# Tuning a nanobody against a VRR-NUC domain

The starting design is a nanobody that sits against a VRR-NUC domain-containing protein from Bacillota. Nothing here is tested at the bench: all structures and effects on binding are computed.

Target: MLESSLEKRLVRDVEKAGGLCWKIGQNGKPDRMCLLPDGKAVFVEMKRPGEEPRPLQKKMHRRLRSLGFTVEVIDSQEGIEVFIREIRTASLSGLRD

Starting nanobody: QVQLVESGGGLVQPGGSLRLSCAASGSTSGIIAMGWYRQAPGEQRESVASMPIGNKPRYADSVKGRFTISRDNAKNTVALQMNSLKPEDTAVYYCHALAIVDDDLVDYWGQGTQVTVSS

Predicted starting complex, target first:
Amino acid sequence: MLESSLEKRLVRDVEKAGGLCWKIGQNGKPDRMCLLPDGKAVFVEMKRPGEEPRPLQKKMHRRLRSLGFTVEVIDSQEGIEVFIREIRTASLSGLRD
Amino acid sequence: QVQLVESGGGLVQPGGSLRLSCAASGSTSGIIAMGWYRQAPGEQRESVASMPIGNKPRYADSVKGRFTISRDNAKNTVALQMNSLKPEDTAVYYCHALAIVDDDLVDYWGQGTQVTVSS
Repeated sequence: MLESSLEKRLVRDVEKAGGLCWKIGQNGKPDRMCLLPDGKAVFVEMKRPGEEPRPLQKKMHRRLRSLGFTVEVIDSQEGIEVFIREIRTASLSGLRD
Repeated sequence: QVQLVESGGGLVQPGGSLRLSCAASGSTSGIIAMGWYRQAPGEQRESVASMPIGNKPRYADSVKGRFTISRDNAKNTVALQMNSLKPEDTAVYYCHALAIVDDDLVDYWGQGTQVTVSS
């Protein structure tokens, strides 16, 4: 499956779950920043199946995590399904106010 | 463009407290984190505390339990309450903002405010 097809699915599924999934267009940065229904921000790096982040991407991931952000690397349809399940769980826990 | 203006630095005795404040102005809608870095003479700039949107604040181990980052009552303002100050906290403290601008991640820095903890 092409990386771009995984990314399109991610965006669609995040929006269906009540979130936003903003594009980051600069090289070396994660592909998306997702704003979840509970207000949490998660950076998402899309990769082809089995592909790992490049060294520059790993350095950026460490920096973003050091600022307190969550950074996910997703390389499969199953990875998207897991991520969306986590969004739905977080949304339920934040139902008040 | 985002402008960051720090205030609240100064000279304090060990064990004392200071409160730093940072006001962001300009095109602030894209800001996704605000926080504080510090730099002592001859050392690299280091993260002290960060407040990413939607997540808990994050602190450097050396300040955990002594420093608290918070949102001021004013819009687009972040504060750093520094308690139980030690001489090793002496540094220039910089306000930092991370923003998404035109699909790019952009860092903004204040001019810095001096904190001196003298024994």

Numbering is sequential along each chain, with no antibody scheme. The nanobody's I32, A33 and P52 gather around the target's F69, while CDR2 follows the target's backbone at S66 to G68. CDR3 covers the target's M33 and F43, pairs with its G25 backbone, and forms salt bridges to its K29 and R63.

Mutations are always in the nanobody. Each variant is made from, and compared with, the best design so far.

## S50→G and D103→R

Q: S50 hydrogen-bonds to the target's L67 backbone, and D103 pairs backbones with the target's G25. Do S50→G and D103→R hurt predicted binding?

A: Yes, badly. No reliable pose emerges. The lost hydroxyl or the reversed charge could be responsible.

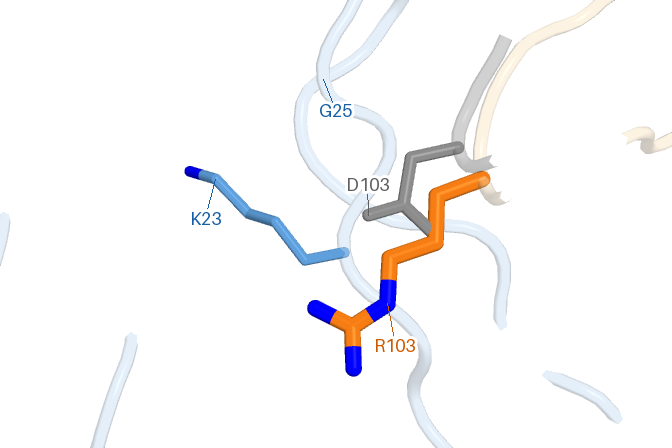
D103→R near the target's K23 and G25, with the old side chain gray, the new one orange and target residues blue. Dashes in these pictures mark polar contacts in a single prediction; some don't hold up in repeat predictions, and the text doesn't count them.

## I53→V and D104→T

Q: I53 rests on the target's A41, while D104 touches its Q26 and forms a salt bridge with its K29. Would I53→V with D104→T make a stronger or weaker predicted binder?

A: Neither; it is comparable, and is not kept. V53 only grazes the target and T104 loses the bridge, but the nanobody's L105 gains a backbone hydrogen bond to the target's Q26, perhaps compensating.

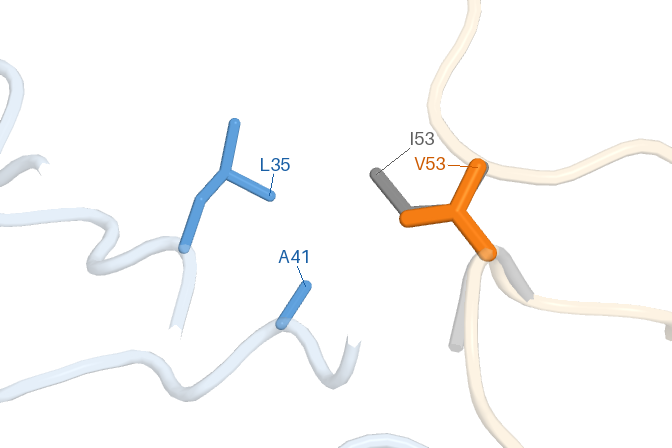
I53→V near the target's L35 and A41.

## R58→A

Q: R58 lies along the target's S66, L67 and G68, hydrogen-bonding to the S66 backbone. Should I prioritize R58→A?

A: Yes, predicted binding rises, making this the best design so far. A58 still touches L67. The nanobody's H96 gains a hydrogen bond to the target's R63, while its N55 leaves the target's K40. Shedding a long, positive side chain may ease the fit against this basic helix.

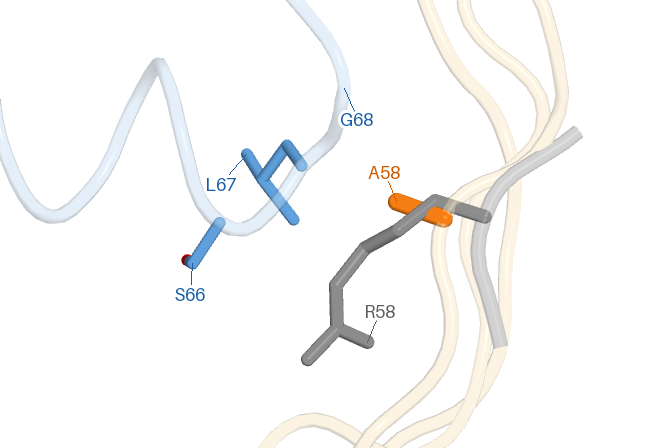
R58→A beside the target's S66, L67 and G68.

## I53→F and N55→V

Q: I53 contacts the target's A41, and N55 now hydrogen-bonds to the target's backbone at A41 and G68. Is predicted binding worse or better with I53→F and N55→V?

A: Much worse, with no convincing placement. The ring may crowd the site, and valine's side chain cannot hydrogen-bond, but their effects are inseparable here.

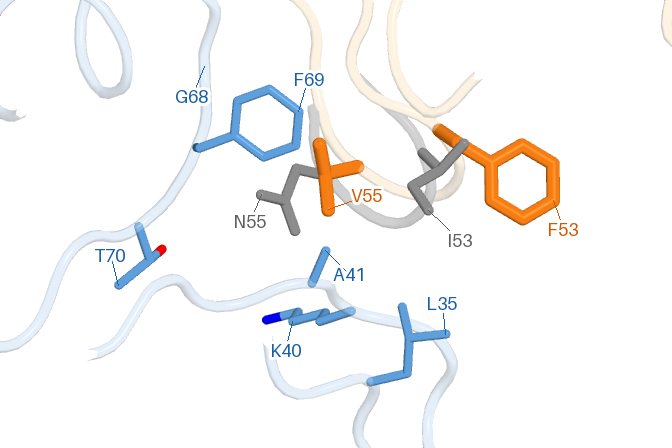
I53→F and N55→V, overlaid on the earlier pose, near the target's A41 and G68.

## N55→R

Q: N55 bridges the target's A41 and G68 backbones. Does N55→R hurt predicted binding?

A: Yes, severely, leaving the pose uncertain. Arginine is probably too long here, and it brings positive charge toward the target's K40.

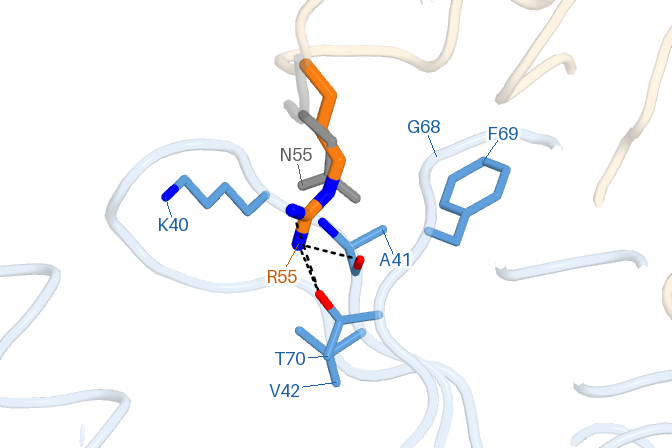
N55→R near the target's K40, A41 and G68.

## A58→L and D107→L

Q: A58 touches the target's L67, and D107 forms a salt bridge with the target's R63. Would A58→L with D107→L give a stronger or weaker predicted binder?

A: Far weaker, with no dependable pose. Leucine cannot keep the salt bridge, though added bulk at 58 may also contribute.

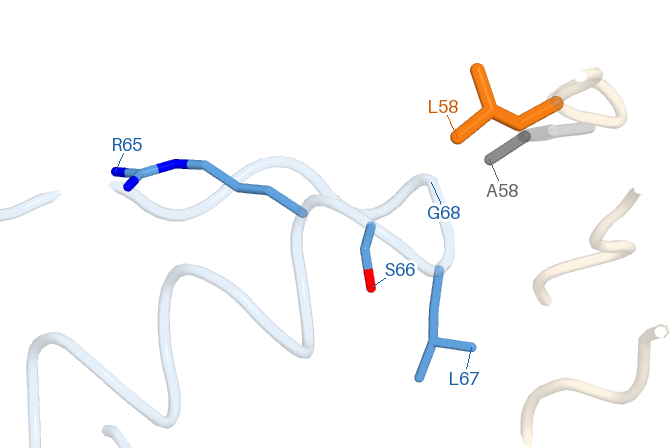
A58→L beside the target's S66 and L67.

## S50→L

Q: S50 sits against the target's L67 and hydrogen-bonds to its backbone. Should I prioritize S50→L?

A: No, predicted binding falls sharply and the nanobody finds no clear seat. The spot probably needs a small polar group, despite its hydrophobic neighbor.

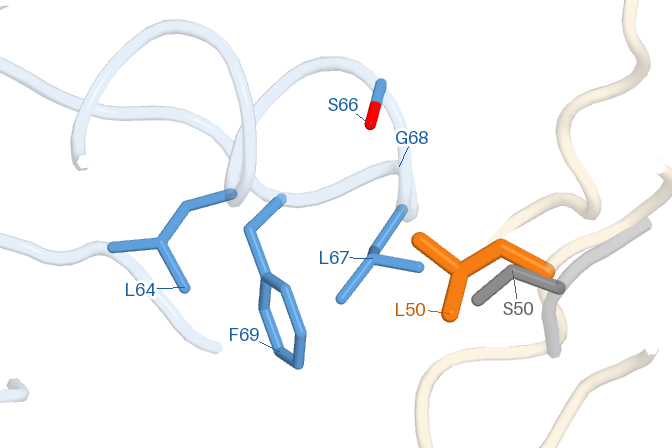
S50→L, overlaid on the earlier pose, near the target's L67 and F69.

## L98→K

Q: L98 lightly brushes the target's R63, L64, L67 and F69. Is predicted binding worse or better with L98→K?

A: Far worse, and no trustworthy complex forms. Lysine likely buries a charge among hydrophobic residues, next to an already positive arginine.

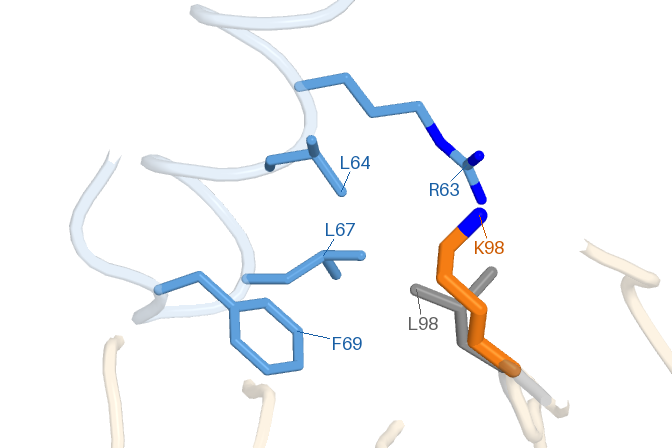
L98→K, overlaid on the earlier pose, near the target's R63, L64, L67 and F69.

## L98→Y

Q: L98 is only loosely in touch with that patch around the target's F69. Does L98→Y hurt predicted binding?

A: Yes, greatly; the placement is again uncertain. Both replacements suggest a space suited to a medium, nonpolar side chain. Light contact need not mean spare room.

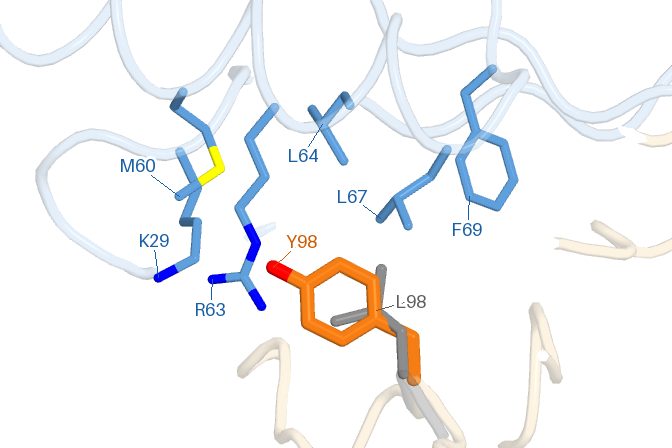
L98→Y near the target's R63, L64, L67 and F69.

## G54→N and N55→D

Q: G54 skims the target's G39 and K40, and N55 hydrogen-bonds to its A41 and G68 backbones. Would G54→N with N55→D make a stronger or weaker predicted binder?

A: Stronger, and both join R58→A in the best design so far. N54 hydrogen-bonds to the target's G39 backbone. D55 gives up the old bonds and rests against K40, whose charge may suit it.

The nanobody's L98 also settles onto the target's F69, while A58 loosens from L67 and H96 loses its bond to R63. Neither mutation can claim the gain alone.

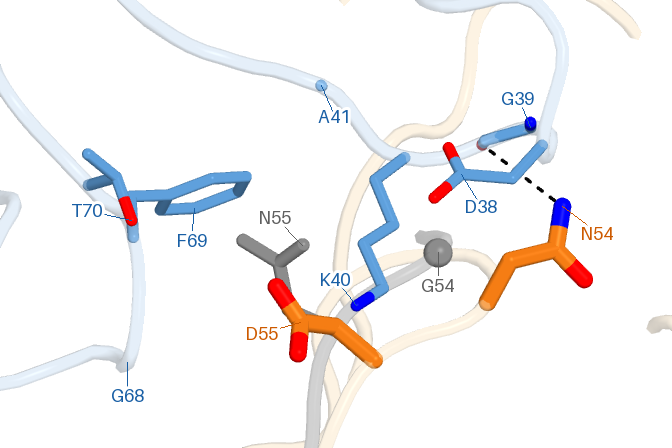
G54→N and N55→D beside the target's G39, K40 and A41.

## I32→V and I53→Y

Q: I32 nestles against the target's M33, F43 and F69, while I53 now just grazes its G39, K40 and A41. Should I prioritize I32→V with I53→Y?

A: No, predicted binding drops steeply, with no settled pose. Valine may underfill the hydrophobic patch, or tyrosine may crowd its edge.

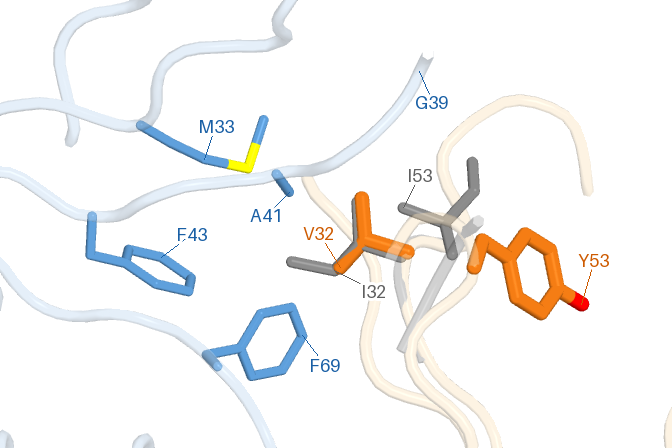
I32→V and I53→Y, overlaid on the earlier pose, near the target's M33, A41, F43 and F69.

## P52→F and D55→N

Q: P52 lies on the target's G68 and F69, and D55 on its K40. Is predicted binding worse or better with P52→F and D55→N?

A: Much worse, without a credible pose. Asparagine served at 55 in earlier designs, so the bulky phenylalanine is the likelier cause, though it is not isolated.

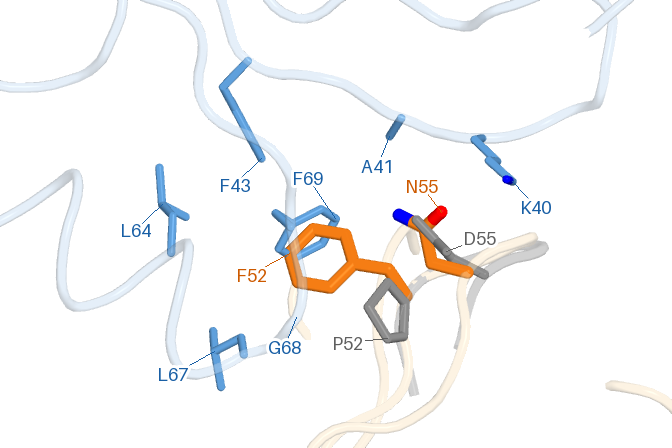
P52→F and D55→N, overlaid on the earlier pose, near the target's K40, G68 and F69.

## P52→V and I100→L

Q: P52 covers the target's G68 and F69, and I100 contacts the target's M33. Do P52→V and I100→L hurt predicted binding?

A: Yes, heavily; the nanobody cannot be placed reliably. Proline may hold CDR2 in shape, or isoleucine's branching may matter against M33.

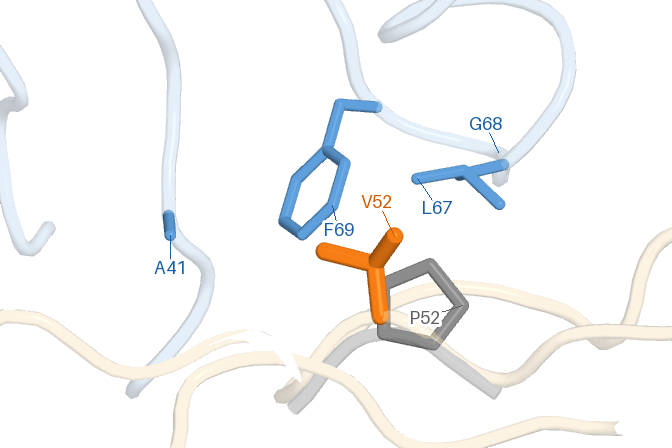
P52→V, overlaid on the earlier pose, near the target's G68 and F69.

## I53→S and A58→H

Q: I53 sits loosely by the target's G39 to A41, and A58 by its S66 to G68. Would I53→S with A58→H give a stronger or weaker predicted binder?

A: Far weaker, with the pose unresolved. Such faint contacts do not explain so large a loss.

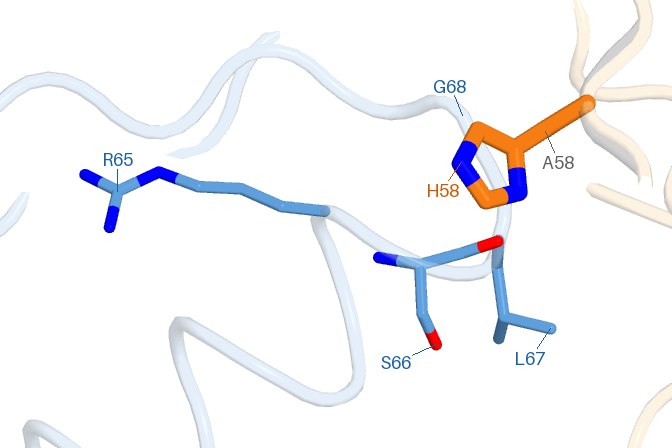
A58→H, overlaid on the earlier pose, near the target's S66, L67 and G68.

## D103→Q and D104→E

Q: D103 pairs backbones with the target's G25, and D104 now contacts just its Q26. Should I prioritize D103→Q with D104→E?

A: Yes, predicted binding rises, and both enter the best design so far. Q103 and E104 keep the same contacts, so these do not explain the gain.

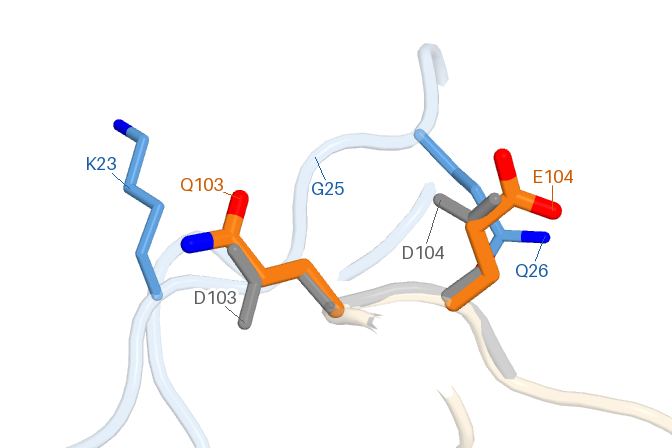
D103→Q and D104→E beside the target's K23, G25 and Q26.

## S50→N and D55→F

Q: S50 hydrogen-bonds to the target's L67 backbone, and D55 leans on the target's K40. Is predicted binding worse or better with S50→N and D55→F?

A: Far worse. Both positions keep their contacts, but the nanobody's N54 loses its bond to the target's G39, and its I100 leaves the target's W22. Either larger side chain might shift the fit.

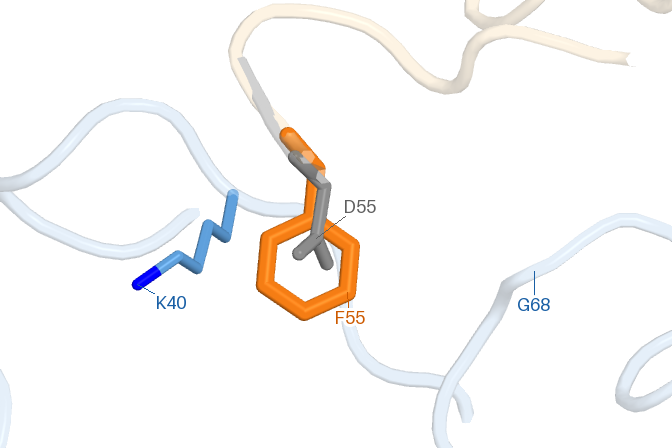
D55→F near the target's K40 and G68.

## D107→S

Q: D107 pairs its charge with the target's R63. Does D107→S hurt predicted binding?

A: Yes, severely. S107 makes no lasting contact with the target. This lone mutation suggests that the salt bridge is a key anchor.

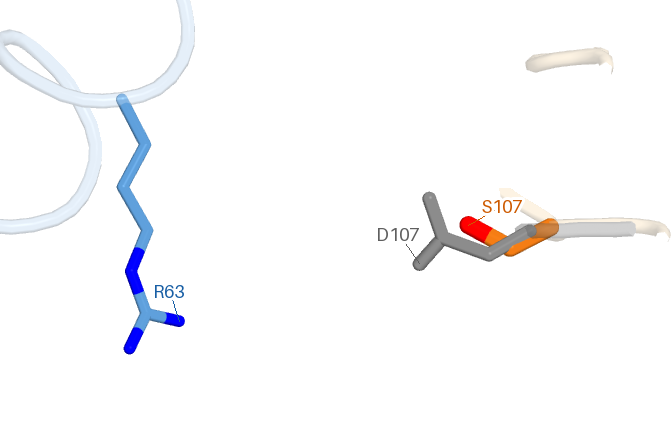
D107→S near the target's R63.

## D55→G

Q: D55 rests against the target's K40. Would D55→G make a stronger or weaker predicted binder?

A: Weaker. G55 hardly reaches K40. Losing the packing and the negative charge, or loosening the loop, could account for it.

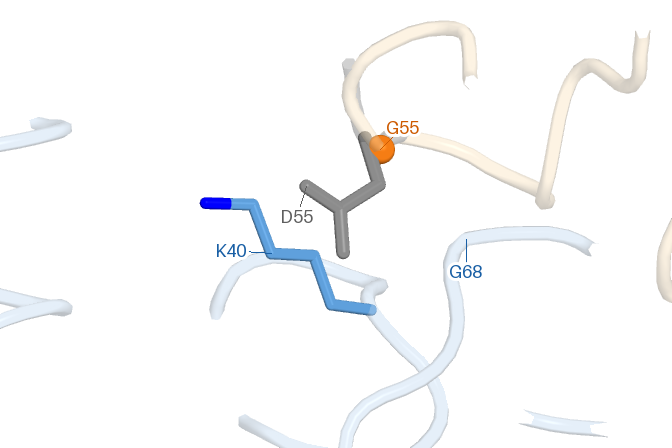
D55→G near the target's K40 and G68.

## The final design

The best design overall carries G54→N, N55→D, R58→A, D103→Q and D104→E. It is predicted to bind far better than the start, and its modelled interface is confident.

Final nanobody: QVQLVESGGGLVQPGGSLRLSCAASGSTSGIIAMGWYRQAPGEQRESVASMPINDKPAYADSVKGRFTISRDNAKNTVALQMNSLKPEDTAVYYCHALAIVDQELVDYWGQGTQVTVSS

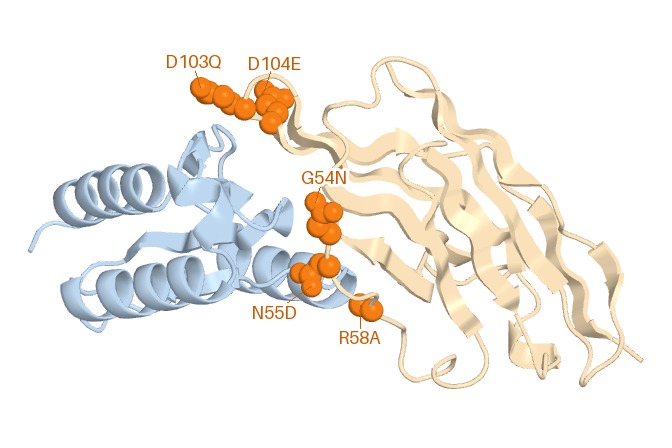
The final complex, with the target pale blue, the nanobody pale orange and the changed side chains as orange spheres.

## What this target wants

The predictions favor a close hydrophobic fit over the target's M33, F43 and F69, supplied by the nanobody's I32, A33, P52, L98, I100 and L105. Around it they favor polar anchors: an acid at 107 for the target's R63, which the nanobody's Y37 also hydrogen-bonds, and a small serine at 50 for the target's L67 backbone.

At the edges, they favor N54 with D55 against the target's G39 and K40, alanine over arginine at 58, and Q103 with E104 along the target's G25 and Q26.

They disfavor leucine at 50, arginine or glycine at 55, lysine or tyrosine at 98, and losing the acid at 107. Variants with aromatic rings added to CDR2 also fare poorly in prediction, though each carries a second mutation.